# Mutating a minibinder against ribosomal protein uS8

The target is small ribosomal subunit protein uS8.

Target sequence: MSLQDPIANFLTSIRNAQKARKKSIFSTYSKIKYEIAKILEKEGYIQNCDLKKKKFFCIKIVLKYFQKQPVIENIKRISKPGLRIYSKKKDIPKIMGGMGIVILSTSKGIMTDKKARKMNLGGEIICSIS

Starting minibinder: GLAYLKRQLGLLADYMADFAADPKASDDDPSALLDLALEQMGFYLELYRREHGRPHDERERQFRDLQRRFAAGAPHDEMFRDVIAYLRGAARE

All structures and binding outcomes here are computed predictions, and none comes from an assay.

## Helix 3 and the contacts around the target's F26

The first round tries F63->L in the binder's helix 3, where F63 has no lasting contact with the target. Judged against the starting design, the mutation brings essentially no change in predicted binding. L63 also stays clear of the target, and the starting design remains the current lead.

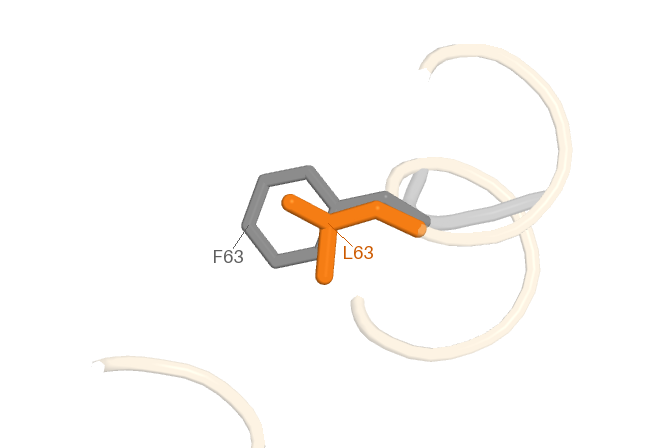
F63->L, with no target residue close enough to draw; close-ups show the old side chain in gray, the new one in orange and target residues in blue. Dashes in these pictures mark polar contacts in a single prediction; the text follows the consensus of the predictions, so the two can differ.

Next comes D28->M. The binder's D28 sits in a loop, resting against the target's F26 and forming salt bridges with its K52 and K60. Looking at this mutation, the predicted binding verdict is unfavorable. The model finds no reliable docking arrangement, plausibly because neutral methionine cannot pair with the lysines.

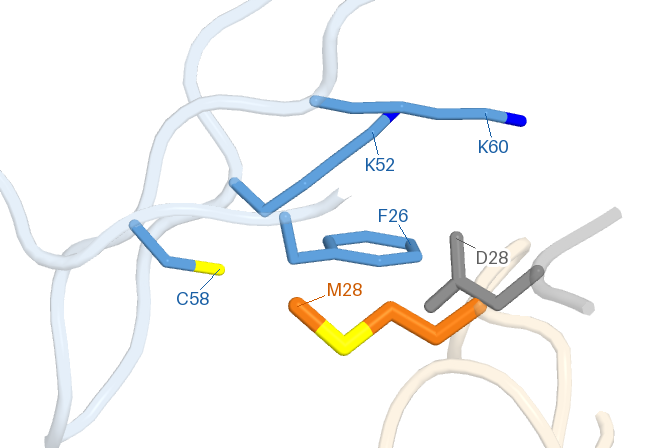
D28->M beside the target's F26, K52, C58 and K60.

L36->I alters a helix 2 leucine that lies against the target's F26, S27 and F56. Per the model, it probably impairs recognition of the target, and the binder's placement becomes uncertain. Isoleucine is just as greasy but branches closer to the backbone, so shape may matter here.

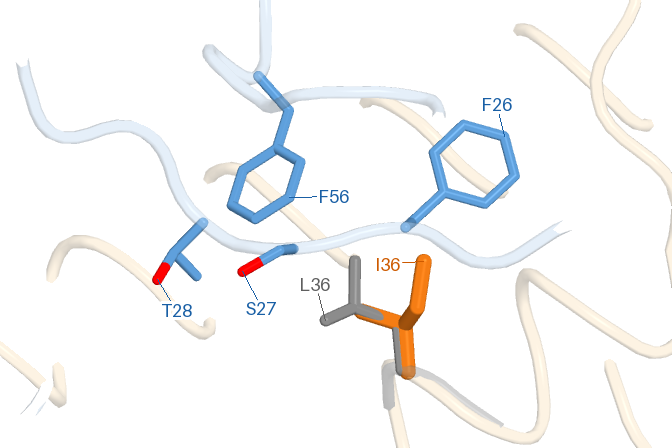
L36->I, overlaid on the earlier design's pose, with the target's F26, S27, T28 and F56.

## The target's K55 loop and N-terminus

In helix 1, D18->N replaces an aspartate that leans on the target's K55 and forms a salt bridge with it. Judged against the current lead, the mutation gives diminished predicted binding. No dependable complex emerges. Since asparagine is nearly the same size, the missing charge is the likely cause.

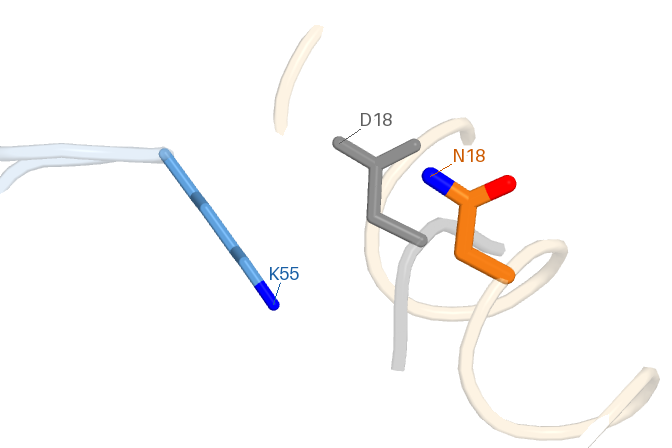
D18->N next to the target's K55.

One helical turn away, D14->N makes the same swap at a residue that only grazes the target's K55. Here the computed verdict on binding is unfavorable, with no convincing docked structure. So faint a contact hardly explains this, though a negative charge can attract a lysine from a distance.

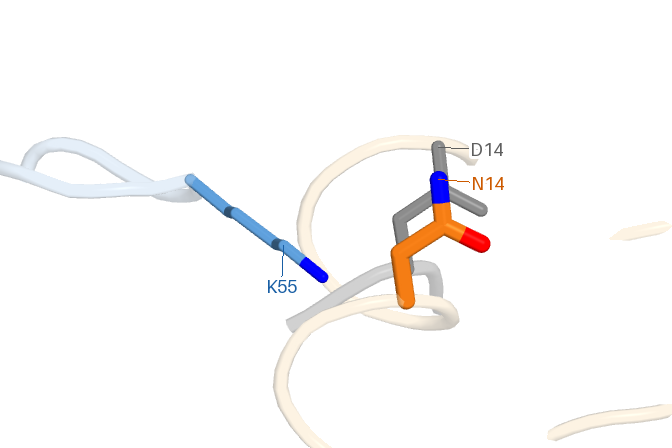
D14->N near the target's K55.

F43->I changes the helix 2 ring that sits against the target's L3 and N9. Per the model, it probably weakens recognition, leaving the binder without a well-defined position. A smaller, branched side chain may be unable to cover the surface that the flat ring does.

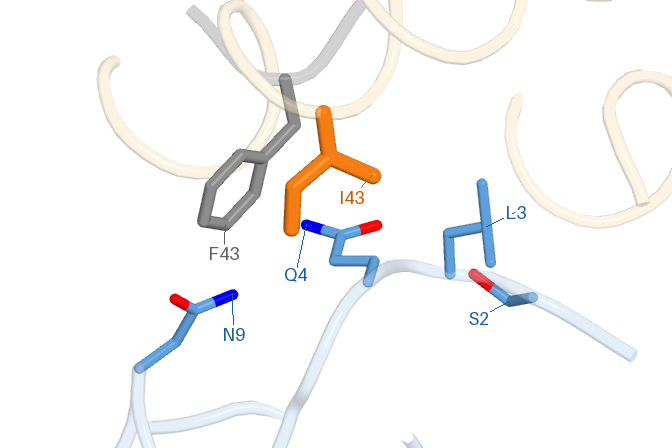
F43->I with the target's S2, L3, Q4 and N9.

Back in helix 1, L12->P replaces a leucine that touches the target's F56. Compared with the current lead, predicted binding drops, and the model cannot settle on a complex. Proline lacks the backbone NH that a helix needs, so it probably distorts helix 1 as well as removing a hydrophobic contact.

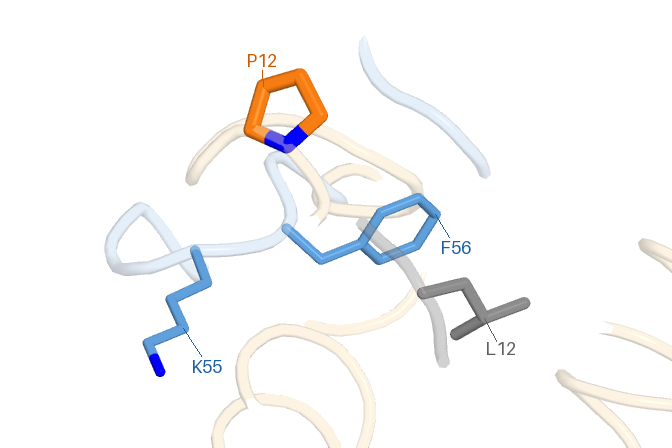
L12->P, overlaid on the earlier design's pose, with the target's K55 and F56.

## Helix 2 facing F26 and K22, and helix 4

L33->Y acts on a helix 2 leucine that rests on the target's F26. Looking at this mutation, the predicted verdict is strongly favorable, and the variant becomes the current lead. Y33 still meets F26, while the binder's D14 now presses against the target's K55 and the binder's Y15 reaches the target's C58. A broad aromatic ring likely suits F26 better than leucine does, and may help seat helix 1.

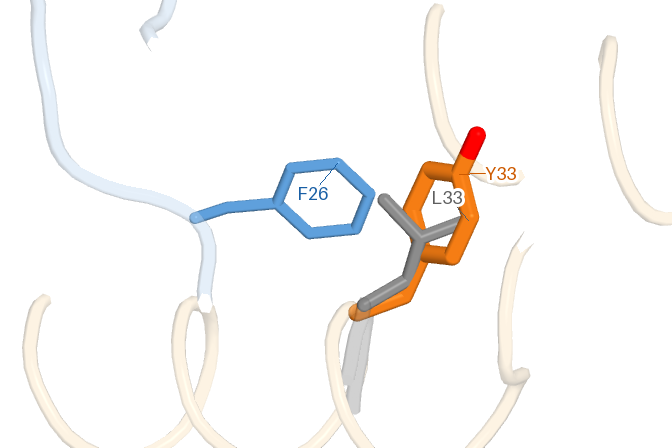
L33->Y against the target's F26.

L87->Q falls in helix 4, where L87 makes no consistent target contact. Per the model, it probably damages recognition severely, and no trustworthy complex is found. The contacts don't explain this. One possibility is that the leucine helps hold the binder's own helices together, a job that polar glutamine does poorly.

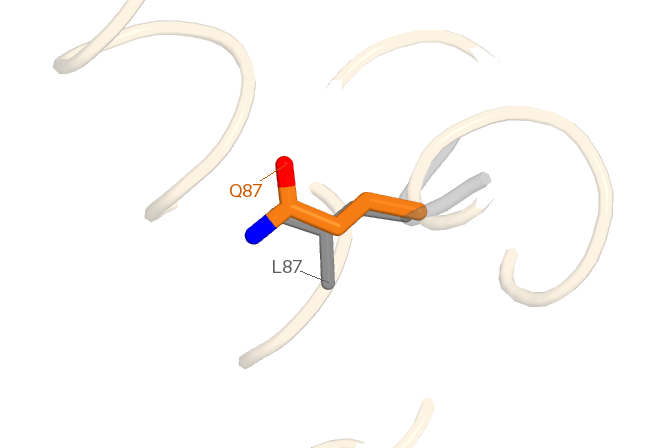
L87->Q, with no target residue near enough to show.

D35->P replaces the helix 2 aspartate that forms a salt bridge with the target's K22. Judged against the current lead, it sharply diminishes predicted binding, and the docking becomes unreliable. Proline both removes the charge and is likely to strain the helix, and this round cannot separate the two effects.

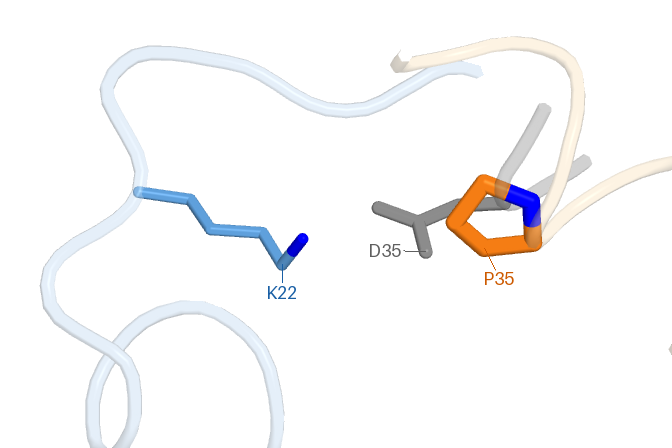
D35->P beside the target's K22.

Y33->F takes the hydroxyl off the binder ring that contacts the target's F26. The computed binding verdict is neutral, so the lead keeps Y33. F33 holds on to F26. Elsewhere the binder's L11 picks up the target's K55, and the binder's Y15 loses the target's K52 and C58. The ring appears to matter more than the hydroxyl.

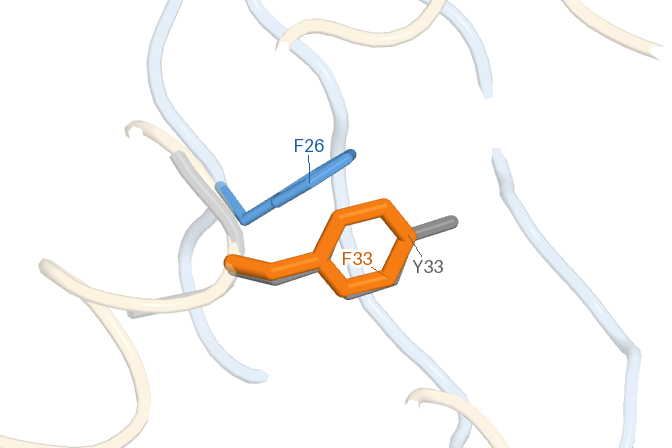
Y33->F against the target's F26.

Y33->E puts an acid in that same spot opposite the target's F26. According to the model, it probably impairs recognition badly, with no credible bound arrangement. Although the target has many lysines, this position faces a nonpolar ring, where a carboxylate would likely give up water and get little in return.

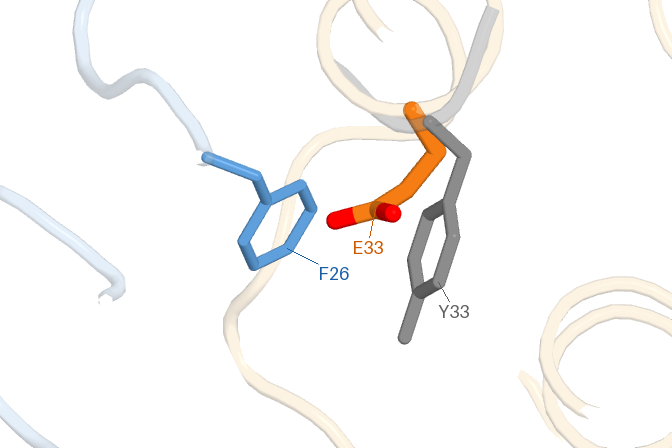
Y33->E, overlaid on the earlier design's pose, with the target's F26.

G89->E changes a helix 4 glycine that has no regular contact with the target. Judged against the current lead, it improves predicted binding and is carried forward alongside Y33. E89 makes no steady contact either, and the binder's D14 slips off the target's K55, so contacts don't account for the gain. Glutamate may stabilize the helix better than glycine, or its charge may complement the lysine-rich target.

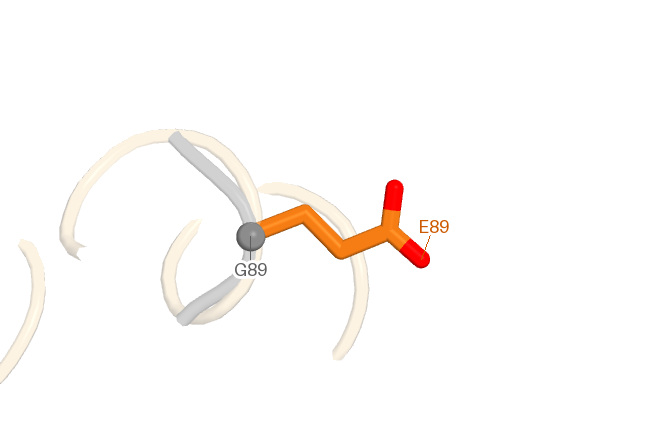
G89->E, with no target residue within drawing range.

## The face around F26 and F56, and positions off the interface

Y15->F removes the hydroxyl from a helix 1 tyrosine that lies against the target's F56. Looking at this mutation, the predicted verdict is favorable, and F15 joins Y33 and E89 in the current lead. The new ring contacts the target's F26, F56 and C58, while the binder's D28 lets go of F26. Without a polar tip, the ring probably settles more easily into this hydrophobic patch.

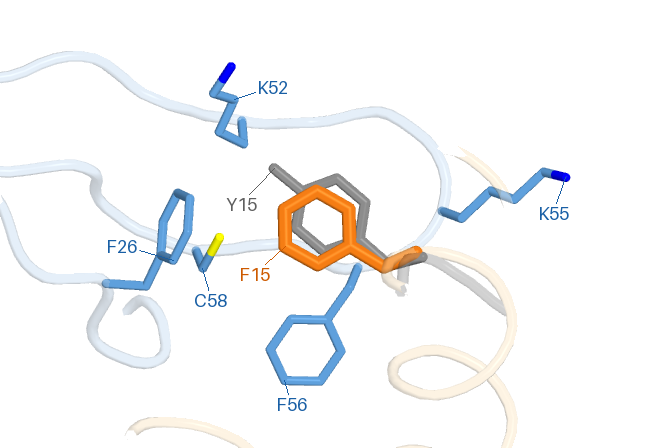
Y15->F among the target's F26, K52, K55, F56 and C58.

P30->K replaces a helix 2 proline with no persistent target contact. Per the model, it probably impairs recognition by a wide margin. K30 makes no steady contact itself, but the interface shifts. The binder's F15 trades the target's F26 and C58 for K54, and the binder's D18 no longer rests on the target's K55. The binder's D28 now touches the target's K23, and its D29 forms a salt bridge with the target's K60. Proline may help position the start of helix 2, or the added positive charge may be unwelcome near so many lysines.

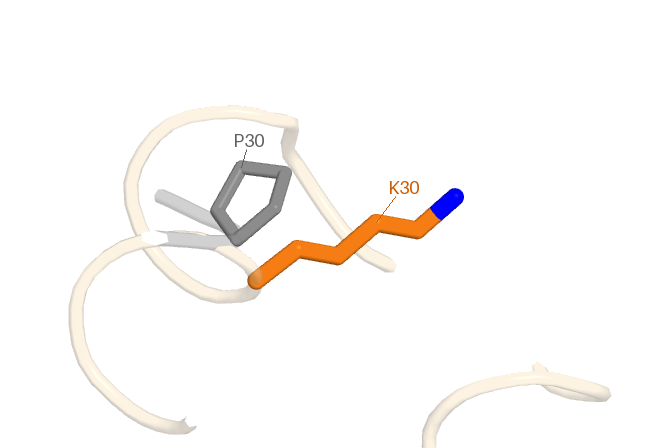
P30->K, with no target residue close enough to appear.

D57->E lengthens an acidic side chain in helix 3 that stands apart from the target. Relative to the current lead, predicted binding is about the same, and D57 stays. E57 keeps the charge and also makes no lasting contact, which fits the neutral result.

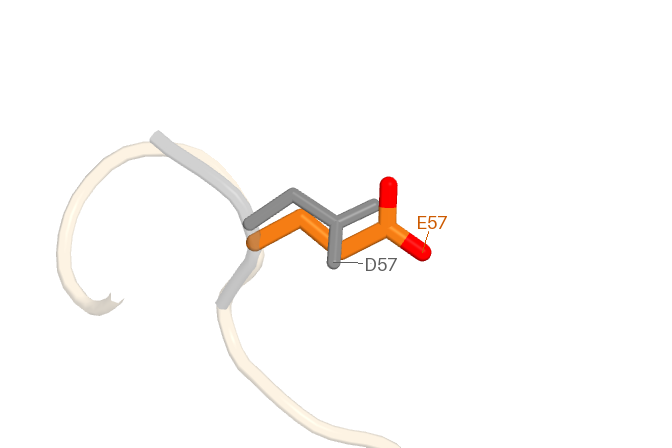
D57->E, with no target residue nearby to draw.

Y33->S swaps the binder ring facing the target's F26 for a small polar side chain. The predicted verdict on binding is strongly unfavorable. S33 still touches F26, as the binder's D28 now does, and the binder's A32 reaches the target's I25, but the binder's F15 loses the target's C58. Touching F26 is apparently not enough: serine offers little of the nonpolar surface that tyrosine and phenylalanine provide.

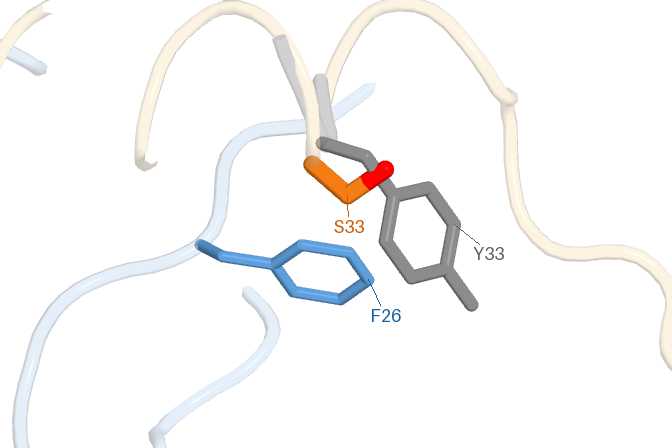
Y33->S against the target's F26.

## Helix 2 facing the target's L3

L47->A trims a helix 2 leucine that rests against the target's L3. Per the model, it probably leaves recognition intact, and the lead keeps L47. A47 only brushes L3, which suggests that this contact is dispensable while the binder's F43 and E46 are there to cover the same residue.

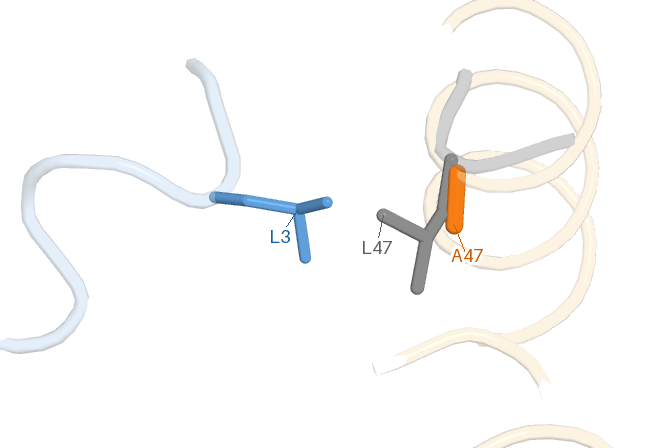
L47->A beside the target's L3.

E46->Q neutralizes the neighboring glutamate, which also lies against the target's L3. Judged against the current lead, it makes no real difference to predicted binding and is not adopted. Q46 keeps the L3 contact and adds a hydrogen bond to the backbone of the target's M1. Neither that bond nor the original charge appears decisive.

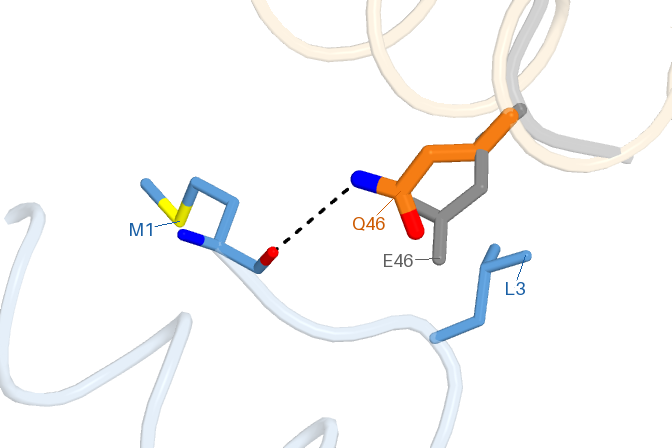
E46->Q with the target's M1 and L3.

## What uS8 wants from a binder

The best design overall carries L33->Y, G89->E and Y15->F. It is predicted to bind far better than the starting design, with a confidently modelled interface.

Final sequence: GLAYLKRQLGLLADFMADFAADPKASDDDPSAYLDLALEQMGFYLELYRREHGRPHDERERQFRDLQRRFAAGAPHDEMFRDVIAYLREAARE

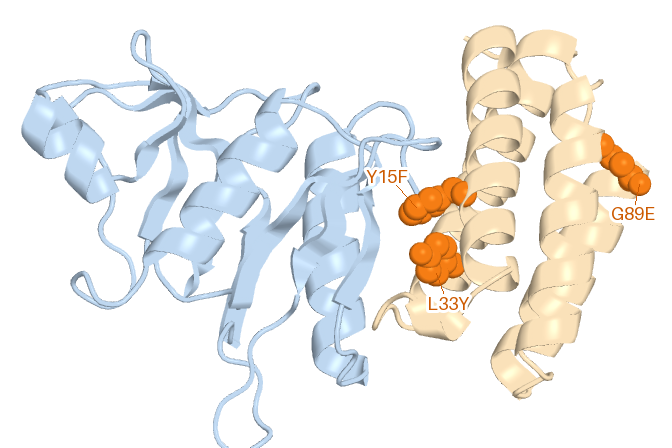
The whole final complex, with the target in pale blue, the binder in pale orange and side chains that differ from the start as orange spheres.

The predictions favor a hydrophobic cluster over the target's F26, F56 and C58. On the binder, that means an aromatic ring at position 33, either tyrosine or phenylalanine, and phenylalanine over tyrosine at 15. Leucine is preferred to isoleucine at 36 and to proline at 12. At the target's N-terminus, the binder's F43 is worth keeping, while positions 46 and 47 tolerate the changes tried.

Around that cluster, the predictions favor acids facing the target's lysines: the binder's D14 and D18 at K55, D28 at K52 and K60, and D35 at K22. The binder's D27 also pairs with the target's K60, though it is never mutated. Away from the interface, the model prefers glutamate to glycine at 89, and keeping P30 and L87.

The changes to avoid, by these predictions, are neutralizing the acids that face lysines, putting a small polar or acidic side chain at 33, introducing proline into the contact helices, and placing lysine at 30.